Side-chain swaps in a nanobody designed against a Cytophagales transposase

The target was a transposase from Cytophagales, possibly a single domain of the protein.

Target sequence: MFDGASFPKALDEQTFESWLENGRHSRIPFNFLLILWDDIEGEYEPVYVSEREEIHKYDRYTNTPGRQLLVAAYDLYSESRLV

Starting nanobody, numbered sequentially along the chain: EVQLVESGGGLVQAGDSLRLSCTASGRRASRANVAWFRQAPGKEREFVSVILLINGATDYADSVRGRFSISADSAKNTVYLQMNSLKPEDTAVYYCAVGNFGNVRGIDLPNTYDHWGQGTQVTVSS

Predicted structure:
């Protein structure tokens, strides 16, 4: 379960693990899992990207009122947290 | 809710090009996975191409890779499928479909898409 200061609510481990597995088994060769918080729906949403440089594009969502916030980013395979 | 309107189908000769359009609307249309599937008579729907609108990633079935190109115009809420070097085996009804952007594992599977257009006929004569 993920419930650190940067997470608006707890994210259970089974959900996180399923998102990792989904990204690892995509036809598109993604390398990173981003976790966004949807302020409107009150839920986390996974976003997958292939290049590390793409991660910073999602910082724009933190600057859009009532939209999504980048909460965390992980390497899909090592599970190292990057953000 | 999401509404899908397809257009651009027709009868063409082998080697010709066509561009299909799919206009999507709805609360999360700008973040959707938008795919094209096709179905020839008596066959299952076959994956053609997908664009993940949230990040711009694309994918293609091997049978169309290099000939077809998927793109989006966010100002018009429209996804295009440019079909070049058409072959008689491309003859089918082409469907636009919309699914949740988090569904990246099964982007080539029809059951990961919640909303479907009416279909547009593409006929390629030899």
């Amino acid at each position: 379960m993920f419930d650190g200061a940067s997470f608006p609510k707890a994210l259970d481990e089974q959900t996180f693990e399923s998102w990792l597995e989904n990204g690892r088994h995509s036809r598109i060769p993604f390398n990173f899992l981003l976790i966004l918080w949807d302020d409107i729906e009150g839920e986390y949403e996974p976003v997958y990207v292939s290049e590390r440089e793409e991660i910073h594009k999602y910082d724009r969502y933190t600057n859009t009122p009532g939209r999504q916030l980048l909460v965390a980013a992980y390497d899909l395979y090592s599970e190292s947290r990057l953000v | 809710e999401v509404q899908l309107v397809e257009s651009g189908g027709g009868l063409v000769q082998a080697g010709d090009s066509l561009r299909l359009s799919c206009t999507a609307s709805g609360r999360r249309a700008s973040r959707a996975n938008v795919a094209w599937f096709r179905q020839a008579p008596g066959k299952e729907r076959e994956f053609v191409s997908v664009i993940l609108l949230i990040n711009g990633a694309t994918d293609y079935a091997d049978s169309v890779r290099g000939r077809f190109s998927i793109s989006a115009d966010s100002a018009k809420n429209t996804v295009y499928l440019q079909m070049n070097s058409l072959k008689p085996e491309d003859t089918a009804v082409y469907y636009c479909a919309v699914g949740n952007f988090g569904n990246v594992r099964g982007i080539d599977l029809p059951n990961t898409y919640d909303h479907w257009g009416q279909g547009t006929q593409v006929t390629v004569s030899s």

All structures and binding outcomes were computational predictions, and none was measured.

Trial 1. R27I/V104Y changed the binder's Arg27 in CDR1, which had no consistent contact, and Val104 in CDR3, which lay against target Asn22, Ser26, Phe30 and Tyr48 and hydrogen-bonded to Ser26 through its backbone. Computed binding fell sharply. No reliable complex was predicted, possibly because tyrosine was too large for the space around the valine.

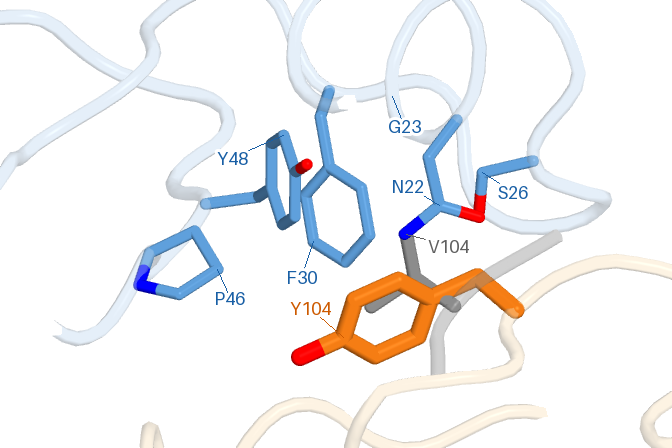
V104Y beside target Asn22, Ser26, Phe30 and Tyr48, with the old side chain gray, the new one orange and target residues blue. Here and below, any dashes link polar atoms that lie close in one sampled model; some don't hold up in repeat predictions, and the text doesn't count them.

Trial 2. R31S/D59Y replaced CDR1 Arg31, which formed a salt bridge with target Glu45 and a hydrogen bond with Gln68, and CDR2 Asp59, which paired with target Arg27 and touched Ile28. The variant came out far behind in the prediction. Its position on the target was uncertain, plausibly because each swap removed a complementary charge.

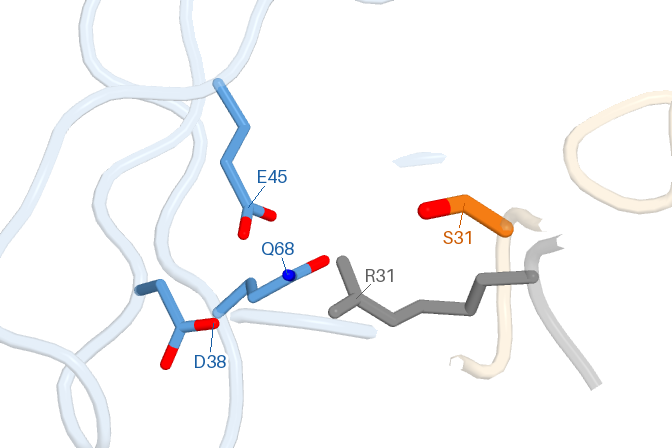
R31S laid onto the parent's pose, with target Asp38, Glu45 and Gln68.

Trial 3. I54L/I107V altered CDR2 Ile54, which rested on target Val47 and made a backbone hydrogen bond to Tyr58, and CDR3 Ile107, which covered target Arg27 and Ile28. Computed binding went down. Leu54 preserved the old contacts, but Val107 only grazed target Arg27, and binder Asp59 stopped packing against that residue. The shorter valine probably left this loop less well covered.

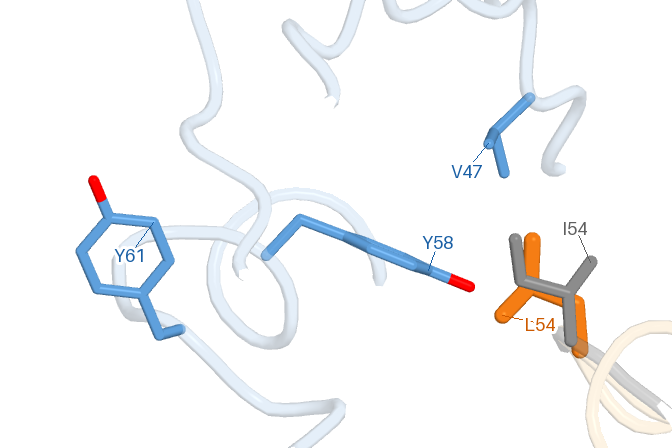
I54L with target Val47, Tyr58 and Tyr61.

Trial 4. T58S/I107R changed CDR2 Thr58, which only brushed target Ile28, and again Ile107, over target Arg27 and Ile28. The prediction put this variant well behind the parent sequence. No dependable pose emerged, though an arginine facing the target's Arg27 would be expected to repel it.

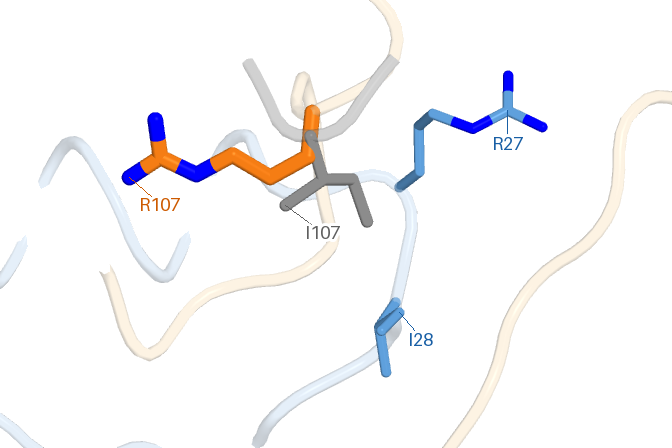
I107R laid onto the parent's pose, with target Arg27 and Ile28.

Trial 5. F101P/I107Y combined a swap at Ile107 with one at CDR3 Phe101, which lay on target Glu45 and Val47. This pair came out ahead in the prediction and became the parent sequence. Tyr107 still covered target Arg27 and Ile28 and added a hydrogen bond to the Ile28 backbone. Pro101 made little contact, and binder Leu52 and Asp59 lost some packing. A broader side chain at 107 or a stiffer CDR3 could have accounted for the gain.

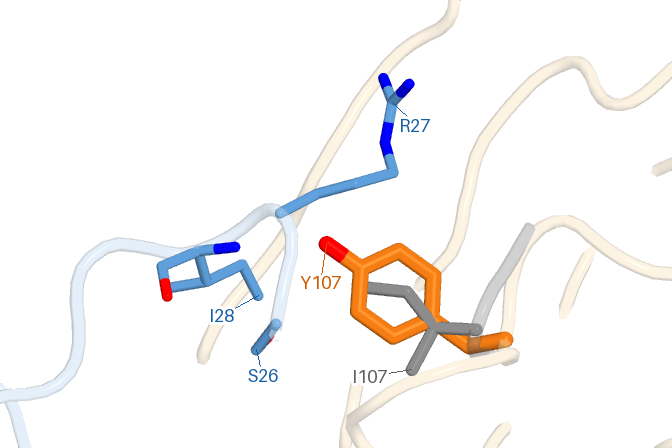
I107Y with target Ser26, Arg27 and Ile28.

Trial 6. I54L/A57V changed Ile54, on target Val47 and Tyr58, and CDR2 Ala57, which touched target Phe30. Computed binding was about level, and the parent sequence was retained. Leu54 reproduced the isoleucine's contacts, while Val57 also reached target Ile28 and binder Asp59 lost it. Binder Arg27 gained a salt bridge to target Asp38, and Gly102 a backbone hydrogen bond to target Asn22, without apparent net benefit.

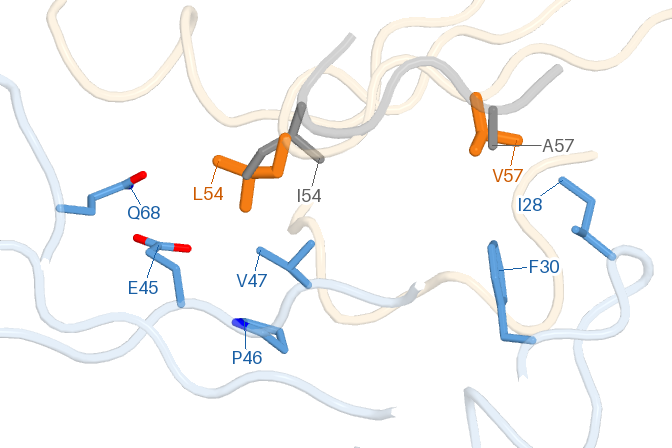
I54L/A57V with target Ile28, Phe30 and Val47.

Trial 7. R31P/Y107F replaced Arg31, now paired with target Asp38 and Glu45 though close to Arg67, and Tyr107, with its hydrogen bond to the target's Ile28 backbone. The variant fell behind in the prediction. Pro31 held no lasting contact, and Phe107 kept the packing but had no hydroxyl for the hydrogen bond. Either loss could have outweighed the renewed packing of binder Asp59 against target Arg27.

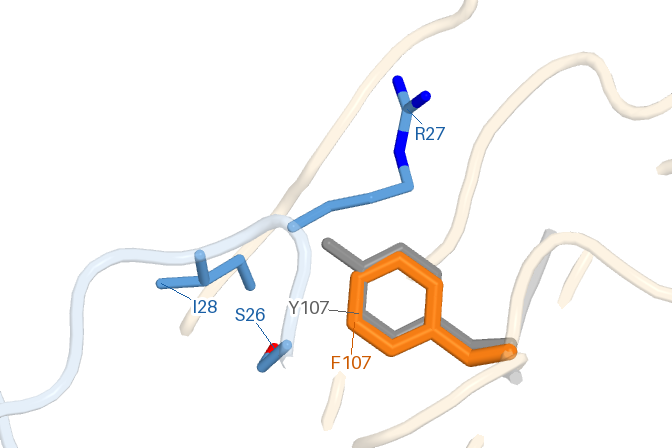
Y107F with target Ser26, Arg27 and Ile28.

Trial 8. N55I/V104Y changed CDR2 Asn55, hydrogen-bonded to the backbone of target Tyr48, and Val104, seated among target Asn22, Ser26, Phe30 and Tyr48. Computed binding dropped steeply. As in trial 1, which shared V104Y, the complex could not be placed reliably. Crowding at 104 was the likely common cause, although isoleucine also could not replace the asparagine's hydrogen bond.

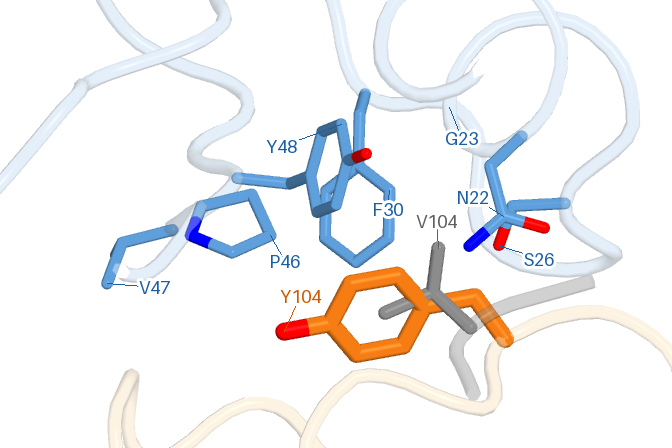
V104Y with target Asn22, Ser26, Phe30 and Tyr48.

Trial 9. I54V/N55R altered the CDR2 neighbours Ile54 and Asn55, which together engaged target Val47, Tyr48 and Tyr58. The pair finished far behind in the prediction. Val54 still touched Val47, but the hydrogen bonds to Tyr58 and Tyr48 were gone. Arg55 stretched across target Val47 and Val49 to a salt bridge with Glu54, close to the like-charged Lys57. That bridge appeared to be poor compensation for the lost bonds.

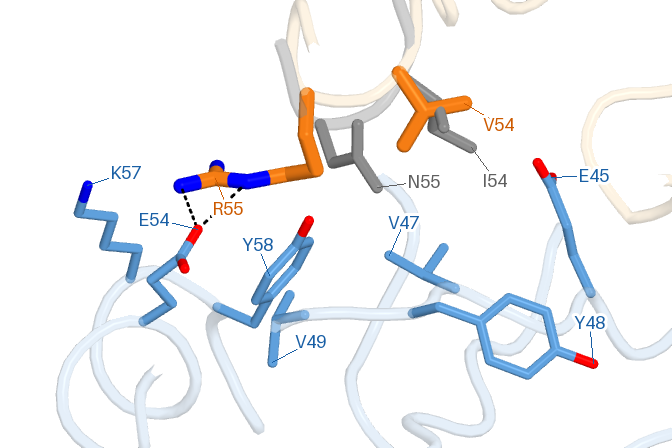
I54V/N55R with target Val47, Tyr48, Val49, Glu54, Lys57 and Tyr58.

Trial 10. I54L/N55S changed the same residues, Ile54 on target Val47 and Tyr58 and Asn55 on the Tyr48 backbone. Computed binding went up, and both swaps entered the parent sequence. Leu54 kept the existing contacts, while Ser55 touched the target only lightly. Elsewhere, binder Arg27 paired with target Asp38, Arg31 with Glu43, and the Gly102 backbone bonded to Asn22. A small residue at 55 may have let the loops settle, although similar gains at Arg27 and Gly102 had brought no advantage in trial 6.

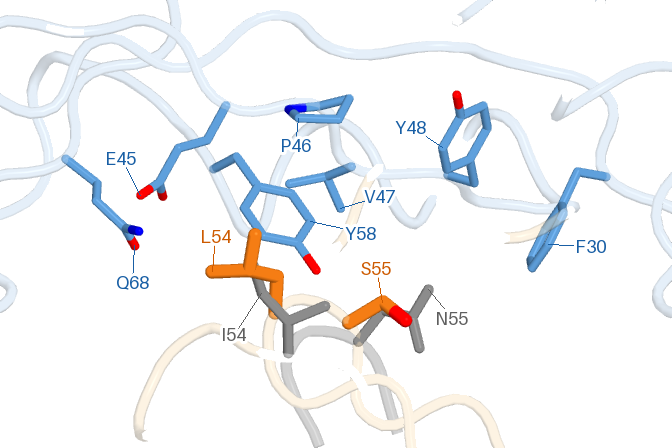
I54L/N55S with target Val47, Tyr48 and Tyr58.

Trial 11. R31K/R105A replaced Arg31, salt-bridged to target Asp38, Glu43 and Glu45, and CDR3 Arg105, which lay along the target helix at Asn22 and His25. The prediction showed essentially no change, and the parent sequence stayed. Lys31 maintained the salt bridges, and Ala105 still touched both helix residues, adding a backbone hydrogen bond to Asn22. Binder Arg27 lost target Asp38 and Ile40. Position 105 seemed to need neither length nor charge.

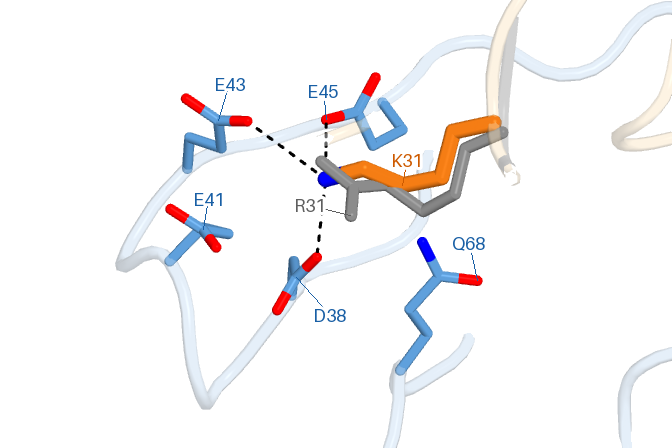
R31K with target Asp38, Glu43 and Glu45.

Trial 12. R31G/R105L again changed Arg31, at the target's acidic patch, and Arg105, at its helix. Computed binding went down substantially. Leu105 kept the helix contacts, but Gly31 had no stable partner. Binder Arg27 also lost target Asp38 and Ile40, and Arg28 lost Glu41. Set against trial 11, this suggested that the charge at 31 helped anchor CDR1 as a whole.

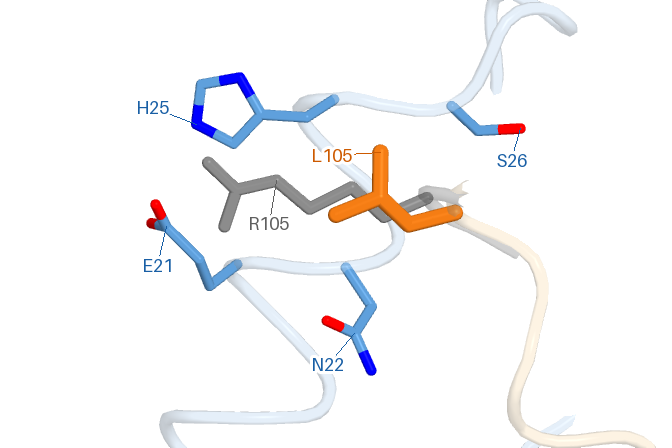
R105L with target Glu21, Asn22, His25 and Ser26.

Trial 13. R31K/R105K put lysine in place of the same arginines, on the target's acidic patch and helix respectively. The variant drew level in the prediction and was not carried forward. Lys31 again held the salt bridges, Lys105 added one to target Glu21, and Tyr107 regained a hydrogen bond to the target's Ile28 backbone that had lapsed in the parent. These gains may have been offset by binder Arg27 losing target Asp38 and Ile40.

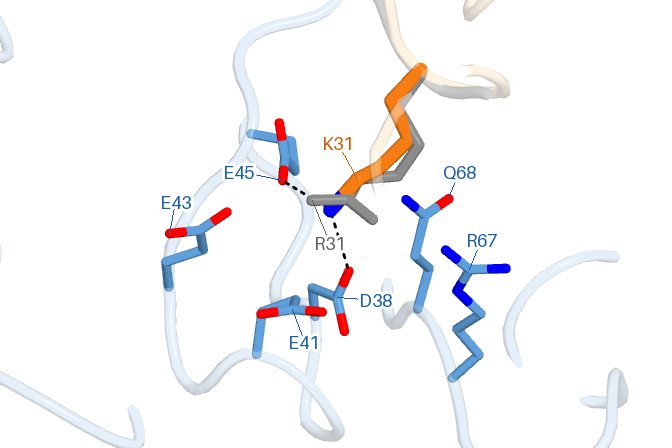
R31K with target Asp38, Glu41, Glu43 and Glu45.

Trial 14. L54Y/Y107H changed Leu54, on target Val47 and Tyr58, and Tyr107, on target Arg27 and Ile28. A large fall in computed binding followed. His107 touched the same residues as before, while Tyr54 spread onto target Glu45 and Gln68. Binder Arg27 lost target Asp38 and Ile40, and Arg31 lost Glu43. The ring at 54 may have disturbed CDR1, or histidine may have covered the target loop less well.

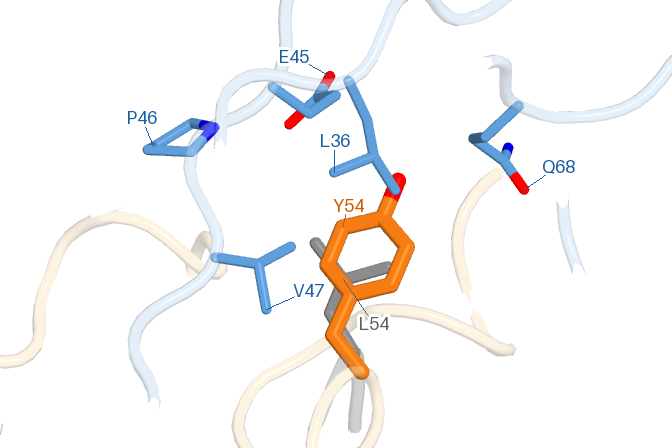
L54Y with target Glu45, Val47 and Gln68.

Trial 15. R28N/R105H replaced CDR1 Arg28, salt-bridged to target Glu41 and Glu43, and Arg105, against target Asn22 and His25. This variant came out behind in the prediction. His105 kept its packing and bonded to the His25 backbone. Asn28 made only hydrogen bonds, to target Glu41 and Arg67, while binder Arg27 lost Asp38 and Arg31 lost Glu43. Reduced positive charge in CDR1 was the likelier cause.

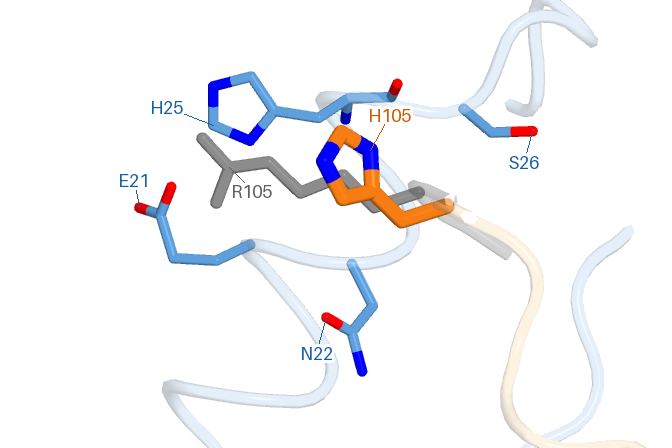
R105H with target Glu21, Asn22, His25 and Ser26.

Trial 16. S55Y/D108E changed Ser55, in light contact with target Val47, Tyr48 and Tyr58, and CDR3 Asp108, which packed and paired with target Arg27. Computed binding was much lower. Tyr55 lay against Val47 and Tyr48, but Glu108 lost the salt bridge despite keeping the charge. Binder Arg27 lost target Asp38, Ile40 and Glu41, and Arg28 neared the like-charged target Arg67. Either larger side chain could have shifted the binder.

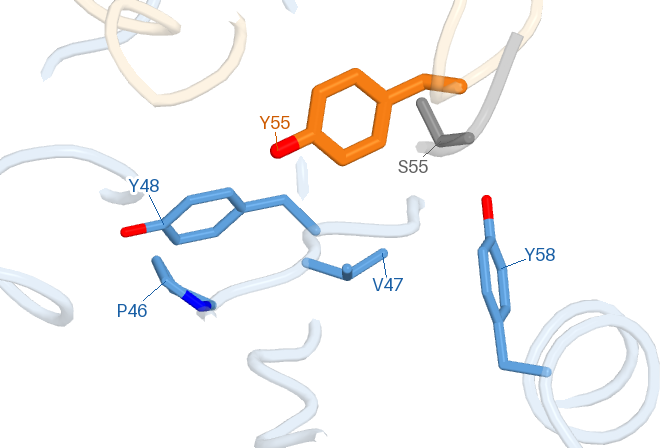
S55Y with target Pro46, Val47, Tyr48 and Tyr58.

The best design was that of trial 10, carrying I54L/N55S/F101P/I107Y. It came out far ahead of the starting nanobody in the prediction, with a confidently modelled interface.

Final sequence: EVQLVESGGGLVQAGDSLRLSCTASGRRASRANVAWFRQAPGKEREFVSVILLLSGATDYADSVRGRFSISADSAKNTVYLQMNSLKPEDTAVYYCAVGNPGNVRGYDLPNTYDHWGQGTQVTVSS

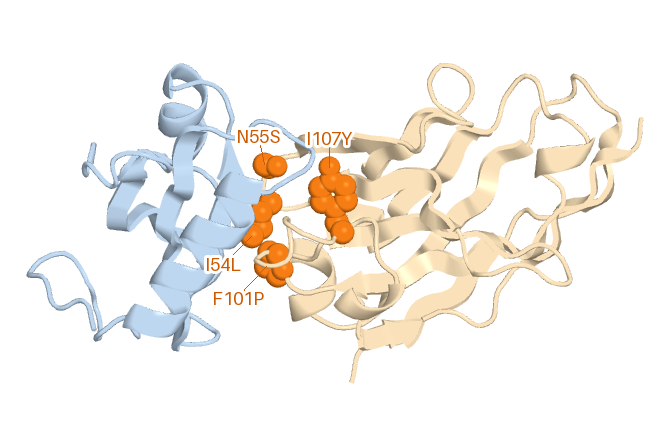
The whole final complex, with the target pale blue, the binder pale orange and side chains that differ from the start as orange spheres.

Because swaps were always paired, preferences at single positions remained inferences. Overall, the predictions favored complementary charge at both ends of the site. The target's Asp38, Glu41, Glu43 and Glu45 were met by binder arginines at 27, 28 and 31, with lysine tolerated at 31. The target's Arg27 was met by aspartates at 59 and 108, with Tyr107 lying across it and Ile28.

Between these regions, the predictions favored modest side chains: Val104 among target Asn22, Ser26, Phe30 and Tyr48, Leu52 and Ala57 on Phe30, leucine or isoleucine at 54 on Val47, and a small polar residue at 55. Proline was accepted at 101, and alanine or lysine at 105. Changes to avoid, on the same computed evidence, were loss of positive charge in CDR1, tyrosine at 54, 59 or 104, large or hydrophobic residues at 55, valine, histidine or arginine at 107, and a longer acid at 108.